# Varying a nanobody against a bacterial HTH cro/C1-type domain-containing protein

Target sequence: MIPKRLRIARELADMSQEDLAAAAGVSEETGSSRISHYEHGRHRPKFELVCQLARVLNVPEGYFYTLDDSFAEAMLKLYAGEIVQWKKPVSEPS

Starting nanobody, numbered sequentially along the chain: EVQLVESGGGVVQPGGSLRLSCAASGFTLSKNVMYWYRQAAGIERELIARIRVSGSIEYVDSVKGRFTISRDNSENTMYLQMNSLRAEDTGLYYCAKKRLPTTSLEGYIWGQGTLVTVSS

Here is the predicted structure of the unmutated complex.
Amino acid sequence: MIPKRLRIARELADMSQEDLAAAAGVSEETGSSRISHYEHGRHRPKFELVCQLARVLNVPEGYFYTLDDSFAEAMLKLYAGEIVQWKKPVSEPS
Amino acid sequence: EVQLVESGGGVVQPGGSLRLSCAASGFTLSKNVMYWYRQAAGIERELIARIRVSGSIEYVDSVKGRFTISRDNSENTMYLQMNSLRAEDTGLYYCAKKRLPTTSLEGYIWGQGTLVTVSS
């Protein structure tokens, strides 16, 4: 899971890290730690938890594994039912 | 299917009180960030209150101290208690949630609204 994708989706959903942990049923032993650790890349959630996070945040699971920022954004728009005209960047003809 | 139904609107005198209800179906209200918005004639919808999953609540300054958001998770219902109502509070009141991770109001799910009129 790409850590910044979790943070972006959480912020777009208007959730704090605490809100997301509560909604996803993630227990916290230190009060702030598991979502923060995932977002900082200190720990990687198992795929089952990634699916739970995707459901809570209403994003496709693939969003969390997409490196290209513009394609990740296009994935969210398509998932929303919006018309998407994304094109893979290519070299311009000379 | 996700639905939100507002009720409790009506006509009241300045200084009066109303309690609005937002009945939710098709999702668990307590697992979502929930919002109250209002819309006066000729104005865009205005956020007035938000309750987070954790139960933390934020109000805009114009209603702080007069309005109270609450929820009853066993009834899957959110409430807005409105006290000390003023003429400027007149408008159509909506409850809402985000359908998608978005900053756009087009990406929200809205109820049909309940009308509040404050007049002498």
């Amino acid at each position: 899971m790409i850590p910044k994708r979790l943070r972006i989706a959480r912020e777009l959903a208007d959730m704090s890290q605490e809100d997301l942990a509560a909604a996803a049923g993630v227990s916290e032993e230190t009060g702030s730690s598991r979502i923060s650790h995932y977002e900082h890349g200190r720990h990687r959630p198992k795929f089952e938890l990634v699916c739970q996070l995707a459901r809570v945040l209403n994003v496709p699971e693939g969003y969390f594994y997409t490196l290209d920022d513009s394609f990740a954004e296009a994935m969210l728009k398509l998932y929303a039912g919006e018309i998407v005209q994304w094109k893979k960047p290519v070299s311009e003809p000379s | 299917e996700v639905q939100l139904v507002e009720s409790g609107g009506g006509v009241v005198q300045p200084g009066g009180s109303l309690r609005l209800s937002c009945a939710a179906s098709g999702f668990t209200l307590s697992k979502n960030v929930m919002y109250w918005y209002r819309q006066a004639a000729g104005i865009e919808r205005e956020l007035i209150a938000r309750i987070r999953v954790s139960g933390s609540i934020e109000y805009v300054d114009s209603v702080k101290g007069r309005f109270t958001i609450s929820r009853d998770n066993s009834e899957n219902t959110m409430y807005l208690q409105m006290n000390s109502l003023r003429a400027e509070d007149t408008g159509l009141y909506y409850c809402a949630k985000k359908r998608l991770p978005t900053t756009s109001l087009e990406g929200y799910i809205w109820g049909q609204g309940t009308l509040v009129t404050v007049s002498s």

All structures and effects of sequence changes described here are computed predictions, not measurements.

## The CDR2 arginines and CDR3

Problem: What happens on changing the binder's arginine 50 to tyrosine and arginine 52 to histidine, both in CDR2?

Solution: The candidate is a poorer predicted binder than the start. The arginines form salt bridges with target Asp14, and Arg52 also with target Asp19. Losing those charges is a plausible cause, although the candidate cannot be placed reliably.

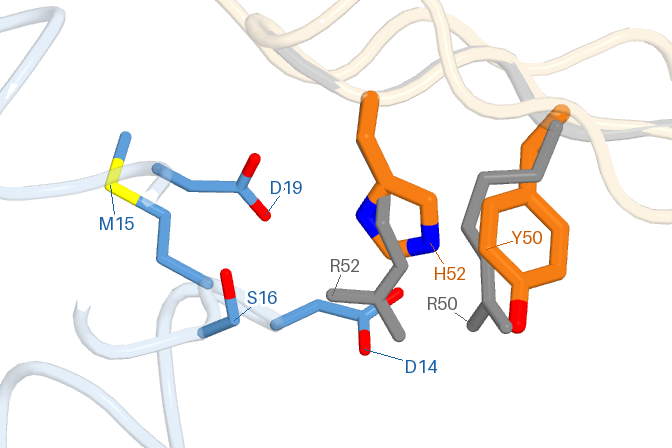
Arginine 50 to tyrosine and arginine 52 to histidine, overlaid on the earlier pose (old side chains gray, new orange), with target Asp14 and Asp19 (blue). These views use one predicted model apiece and draw its polar contacts as dashes; some don't hold up in repeat predictions, and the text doesn't count them.

Problem: How does proline 101 to alanine, in CDR3, fare?

Solution: It is predicted to be neutral. Proline rests against target Leu12 and Val59, while alanine reaches only Leu12. The start remains the current lead.

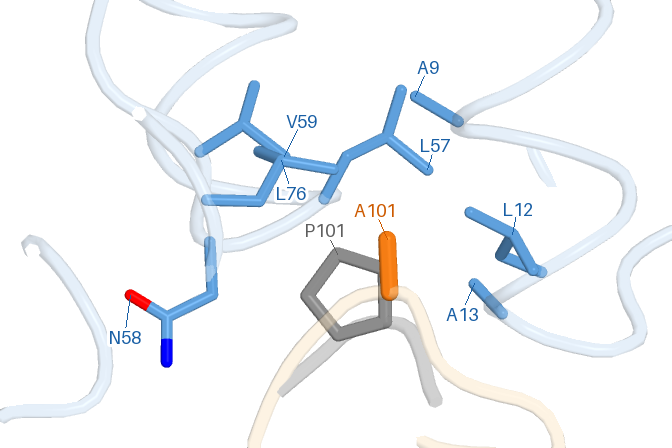
Proline 101 to alanine, with target Leu12 and Val59.

Problem: What about arginine 52 to histidine with valine 53 to lysine, in CDR2?

Solution: The predicted effect is strongly negative. The pair removes the arginine bridging two target aspartates and the valine lying against target Asp19 and Ala23. No reliable pose emerges, and a positive charge one position along apparently offers no rescue.

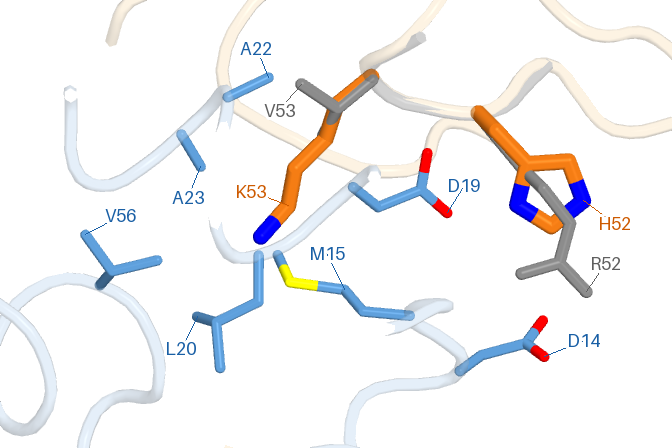
Arginine 52 to histidine and valine 53 to lysine, overlaid on the earlier pose, with target Asp14, Asp19 and Ala23.

Problem: And arginine 52 to tyrosine with lysine 98 to arginine, in CDR3?

Solution: This is a much poorer predicted binder. Besides the Arg52 salt bridges, the current lead has Lys98 hydrogen-bonding to the target's Leu12 backbone and touching Ala13. The new arrangement is too uncertain to read, and neither replacement can be blamed alone.

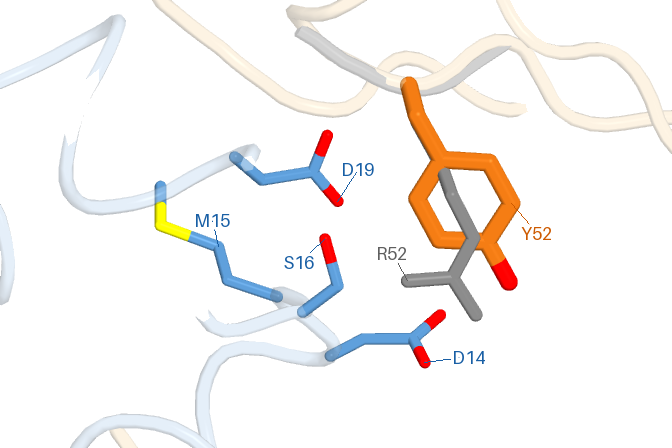
Arginine 52 to tyrosine, overlaid on the earlier pose, with target Asp14 and Asp19.

## Around target Ala80 and Asp19

Problem: What follows from isoleucine 57 to threonine in CDR2 and leucine 100 to valine in CDR3?

Solution: The pair is predicted to be beneficial and is carried forward. Binder position 57 makes no lasting contact either way, and valine touches target Ala80 as leucine does. Binder Ser54 even loses its side-chain hydrogen bond to target Asp19, so the contacts leave the gain unexplained.

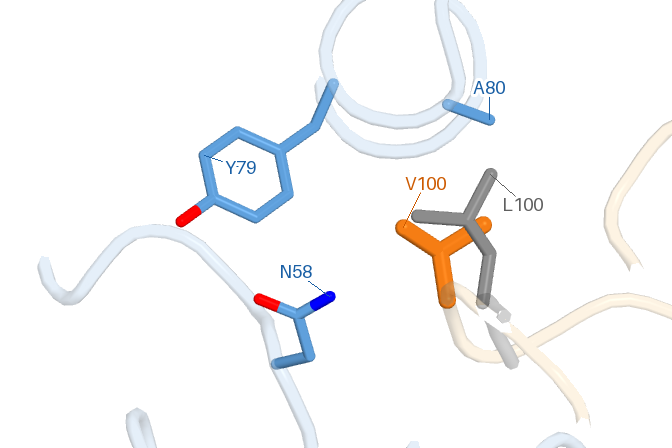
Leucine 100 to valine, with target Asn58, Tyr79 and Ala80.

Problem: What does serine 54 to threonine do in CDR2?

Solution: It gives a better predicted binder, which becomes the current lead. Threonine keeps the backbone hydrogen bond to target Asp19, restores the side-chain one and settles against Glu18 and Asp19. Its extra methyl group probably improves the fit to this helix.

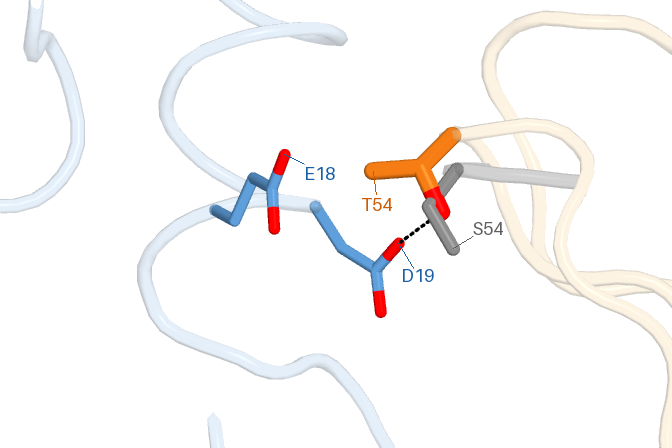
Serine 54 to threonine, with target Glu18 and Asp19.

## CDR3 beside target Leu12 and Asn58

Problem: How do arginine 99 to tyrosine and threonine 103 to isoleucine compare with the current lead?

Solution: They are predicted to be harmless, but are not kept. Tyr99 retains the backbone hydrogen bond to target Asn58 and gives up arginine's contacts with Ala80. Ile103 loses a faint contact with target Leu12, and binder Thr102 its bond to that residue, while binder Lys98 gains contact with target Asp14.

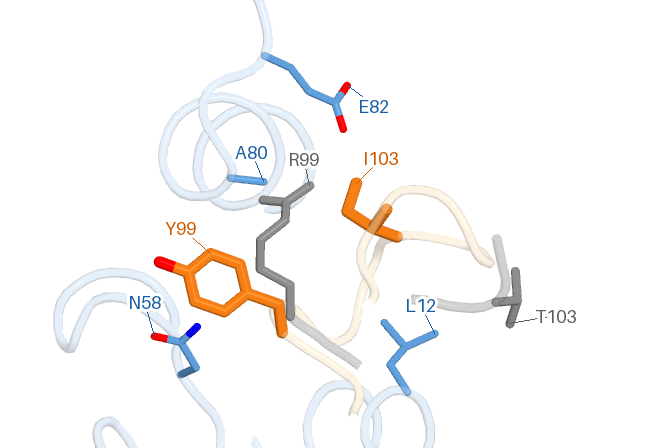
Arginine 99 to tyrosine and threonine 103 to isoleucine, with target Leu12, Asn58 and Ala80.

Problem: What comes of arginine 99 to asparagine with proline 101 to serine?

Solution: The predicted effect is negative, and the binder sits differently. In the current lead, Pro101 nestles among target Ala9, Leu12, Leu57 and Val59. Ser101 only grazes target Ile8 and Glu73, and Asn99 trades the bonds to target Asn58 and Ala80 for a brush with Leu12. Polar serine may suit the hydrophobic patch poorly.

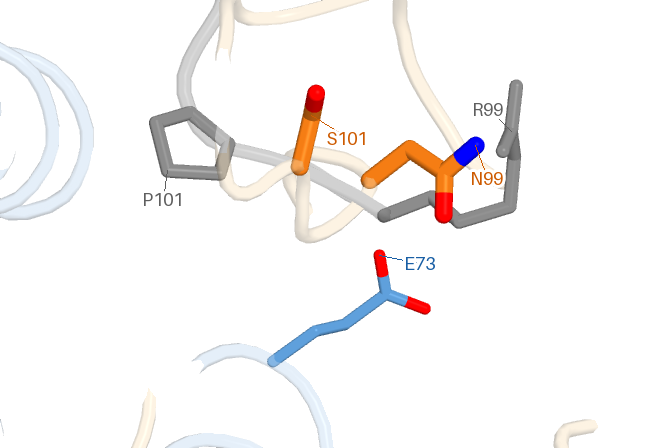
Arginine 99 to asparagine and proline 101 to serine, with target Glu73 and the old binder overlaid on the new pose.

Problem: How does proline 101 to alanine behave in the current lead?

Solution: Again the prediction is neutral, and proline stays. Alanine keeps only target Leu12 from the patch but adds a backbone hydrogen bond to target Asn58, which may compensate.

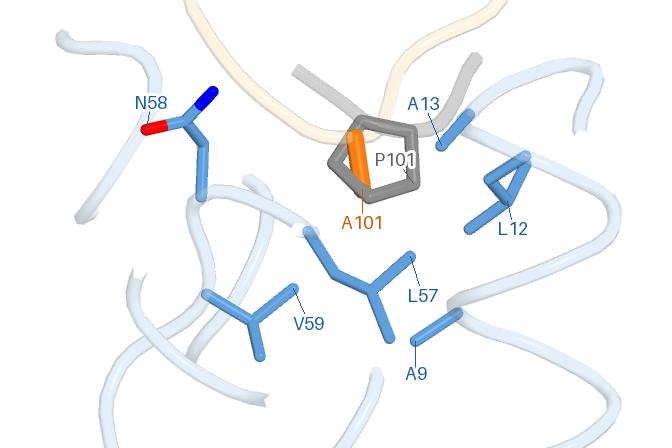
Proline 101 to alanine, with target Leu12, Asn58 and Val59.

## The target's stretch from Leu12 to Ala23

Problem: What is the effect of arginine 52 to asparagine with lysine 98 to valine?

Solution: It is predicted to be highly deleterious. The pose shifts, and Asn52 holds neither of arginine's partners, target Asp14 and Asp19. Val98 touches target Leu12, but its side chain cannot donate lysine's hydrogen bond. Both replacements sacrifice reach and charge, which probably matters beside these acidic residues.

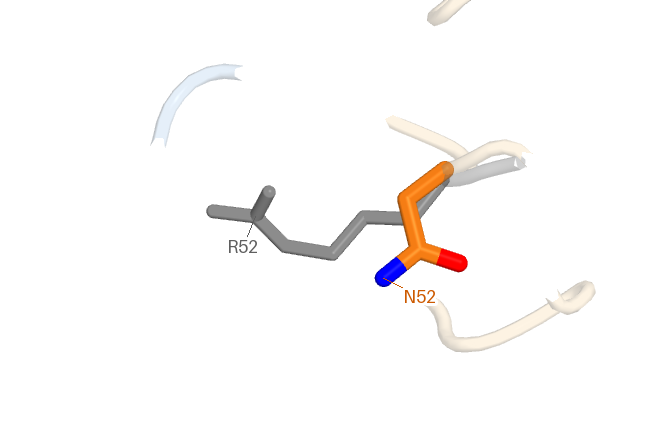
Arginine 52 to asparagine, with the old binder overlaid on the new pose.

Problem: What about valine 53 to threonine with arginine 99 to serine?

Solution: A far poorer predicted binder results. Thr53 bonds to the target's Asp19 backbone but loses contact with Ala22, and binder positions 53 and 54 lose their own backbone bonds to Asp19. Ser99 holds target Asn58 but releases Ala80. Since an earlier candidate tolerates that release, the CDR2 disturbance seems the likelier cause.

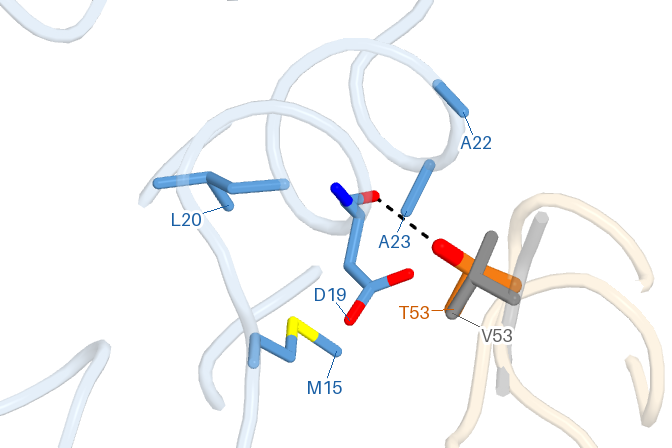
Valine 53 to threonine, with target Asp19, Ala22 and Ala23.

Problem: How do tyrosine 35 to threonine in CDR1 and threonine 102 to tryptophan in CDR3 fare?

Solution: Together they are predicted to be very harmful. Hydrogen bonds from Tyr35 to target Asp14 and from the Thr102 backbone to target Leu12 vanish, and binder Arg50 and Thr54 lose some packing. Tryptophan's new contacts with target Glu73, Leu76 and Lys77 apparently cannot repay this.

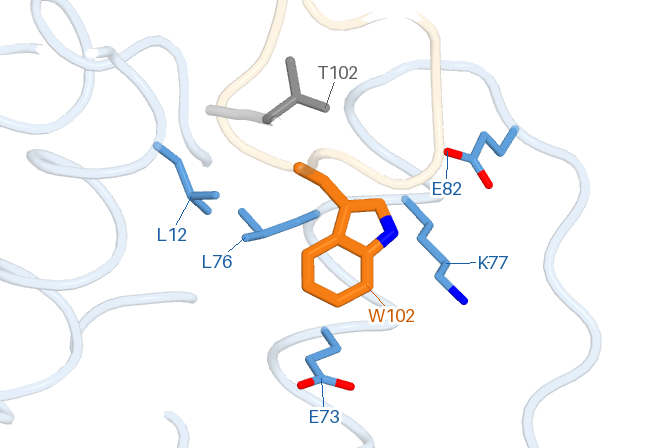
Threonine 102 to tryptophan, with target Leu12, Glu73, Leu76 and Lys77.

Problem: And tyrosine 35 to serine with arginine 52 to isoleucine?

Solution: The predicted effect is sharply negative. In an altered pose, Ser35 has no stable partner and Ile52 merely brushes target Ala13. Serine is probably too short to reach target Asp14, and isoleucine cannot form salt bridges.

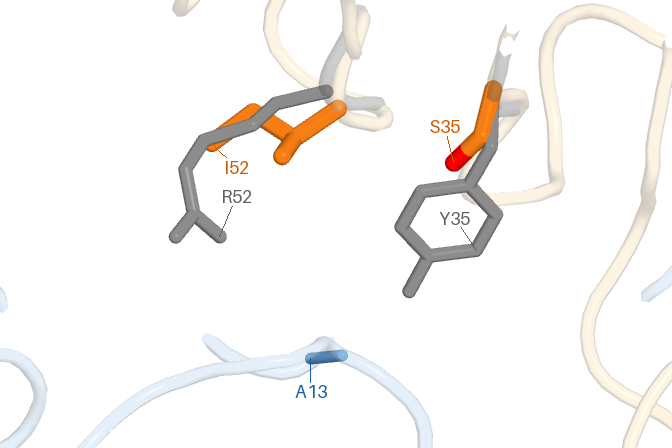
Tyrosine 35 to serine and arginine 52 to isoleucine, with target Ala13 and the old binder overlaid on the new pose.

Problem: What happens with lysine 31 to phenylalanine, in CDR1, and arginine 99 to asparagine?

Solution: The pair is predicted to be neutral and is not adopted. Phenylalanine touches target Ala23 as lysine does, and Asn99 keeps the backbone bond to target Asn58 while losing Ala80. This points to Ser101 as the likelier liability in the earlier Asn99 candidate.

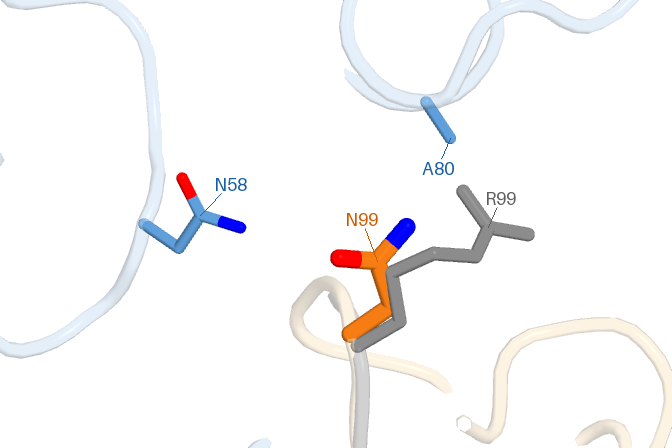
Arginine 99 to asparagine, with target Asn58 and Ala80.

Problem: What does valine 53 to tryptophan do alone?

Solution: It makes a much poorer predicted binder. Valine fits against target Asp19, Ala22 and Ala23, with a backbone bond to Asp19, whereas tryptophan keeps only Ala23. Its bulk probably holds CDR2 away from the helix.

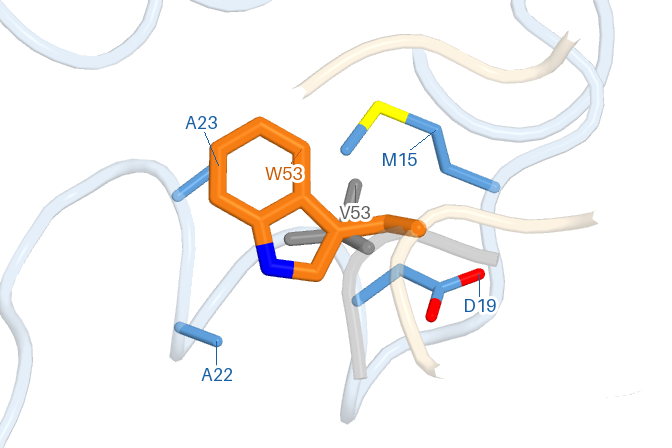
Valine 53 to tryptophan, with target Asp19, Ala22 and Ala23.

## The tips of CDR3 and CDR2

Problem: How does arginine 99 to tyrosine fare by itself?

Solution: It is predicted to be harmless, and the current lead stands. The backbone bond to target Asn58 survives while the Ala80 contacts disappear, suggesting that the backbone matters more here than the side chain.

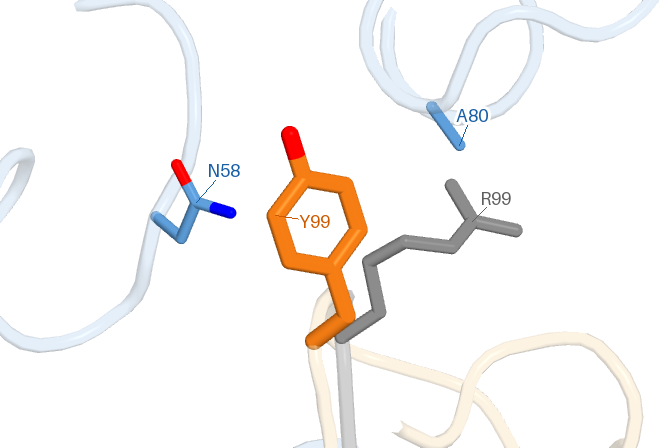
Arginine 99 to tyrosine, with target Asn58 and Ala80.

Problem: What about proline 101 to leucine?

Solution: This replacement is predicted to be deleterious. Leucine still meets the hydrophobic patch, exchanging target Leu57 for Ala13. However, binder Thr102 loses its backbone bond to target Leu12, and binder Arg50 its packing against target Asp14. Because alanine is tolerated, excess size is a likelier cause than the missing ring.

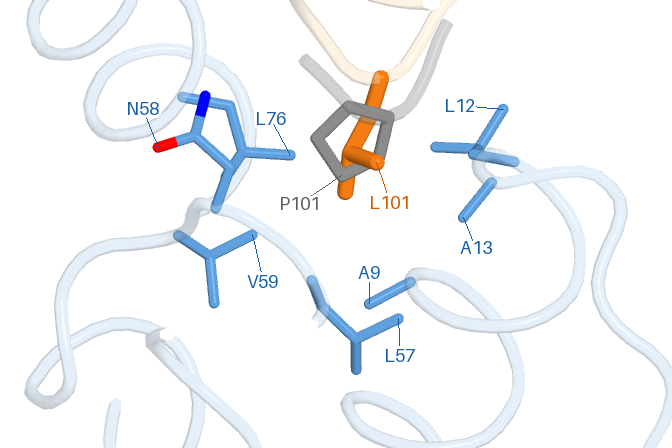
Proline 101 to leucine, with target Ala9, Leu12, Ala13 and Val59.

Problem: What follows from threonine 54 to isoleucine with valine 100 to glycine?

Solution: The pair is predicted to be helpful and joins the current lead. Ile54 loses the side-chain hydrogen bond to target Asp19 but keeps the backbone bond and the packing against Glu18 and Asp19. Gly100 only skims target Leu57, Asn58 and valine's former partner Ala80, while binder Thr102 gains a hydrogen bond to target Glu82. Glycine may let CDR3 settle differently, though neither replacement is tested alone.

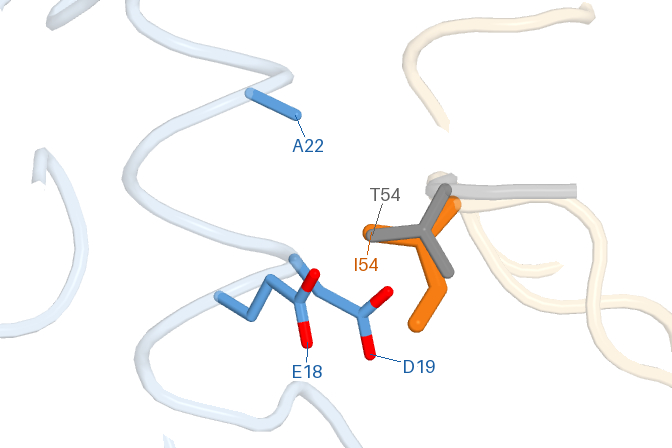
Threonine 54 to isoleucine, with target Glu18, Asp19 and Ala22.

## The whole interface

The best design carries Ile54, Thr57 and Gly100. It is a far better predicted binder than the start, with a confidently modelled interface.

Final sequence: EVQLVESGGGVVQPGGSLRLSCAASGFTLSKNVMYWYRQAAGIERELIARIRVIGSTEYVDSVKGRFTISRDNSENTMYLQMNSLRAEDTGLYYCAKKRGPTTSLEGYIWGQGTLVTVSS

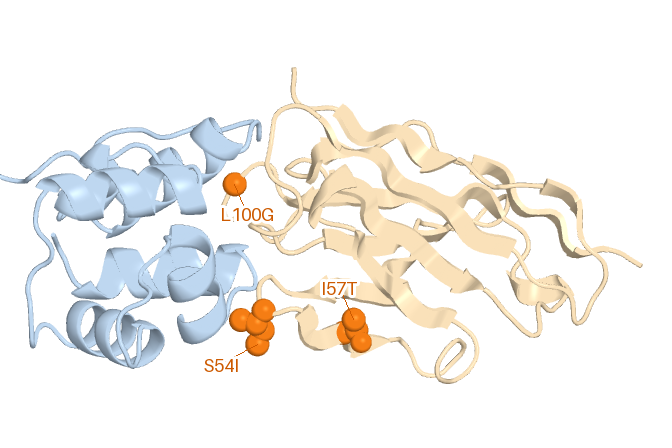
The final complex, with the target pale blue, the binder pale orange and side chains that differ from the start as orange spheres.

The predictions favor a binder that meets target Asp14 and Asp19 with long, positive side chains, Arg50 and Arg52, supported by a hydrogen bond from Tyr35. Against the helix bearing Asp19, they favor compact, nonpolar Val53 and a branched threonine or isoleucine at binder position 54.

In CDR3, the favored designs keep Lys98 and Thr102 bonded to the target's Leu12 backbone, with proline or alanine at 101 on the hydrophobic patch. Binder position 99 accepts several side chains, and smaller residues at 100 accompany predicted gains, though only in paired replacements. The predictions argue against bulk at 53 or 101 and, on paired evidence, against polar residues there or the loss of Tyr35 or either CDR2 arginine.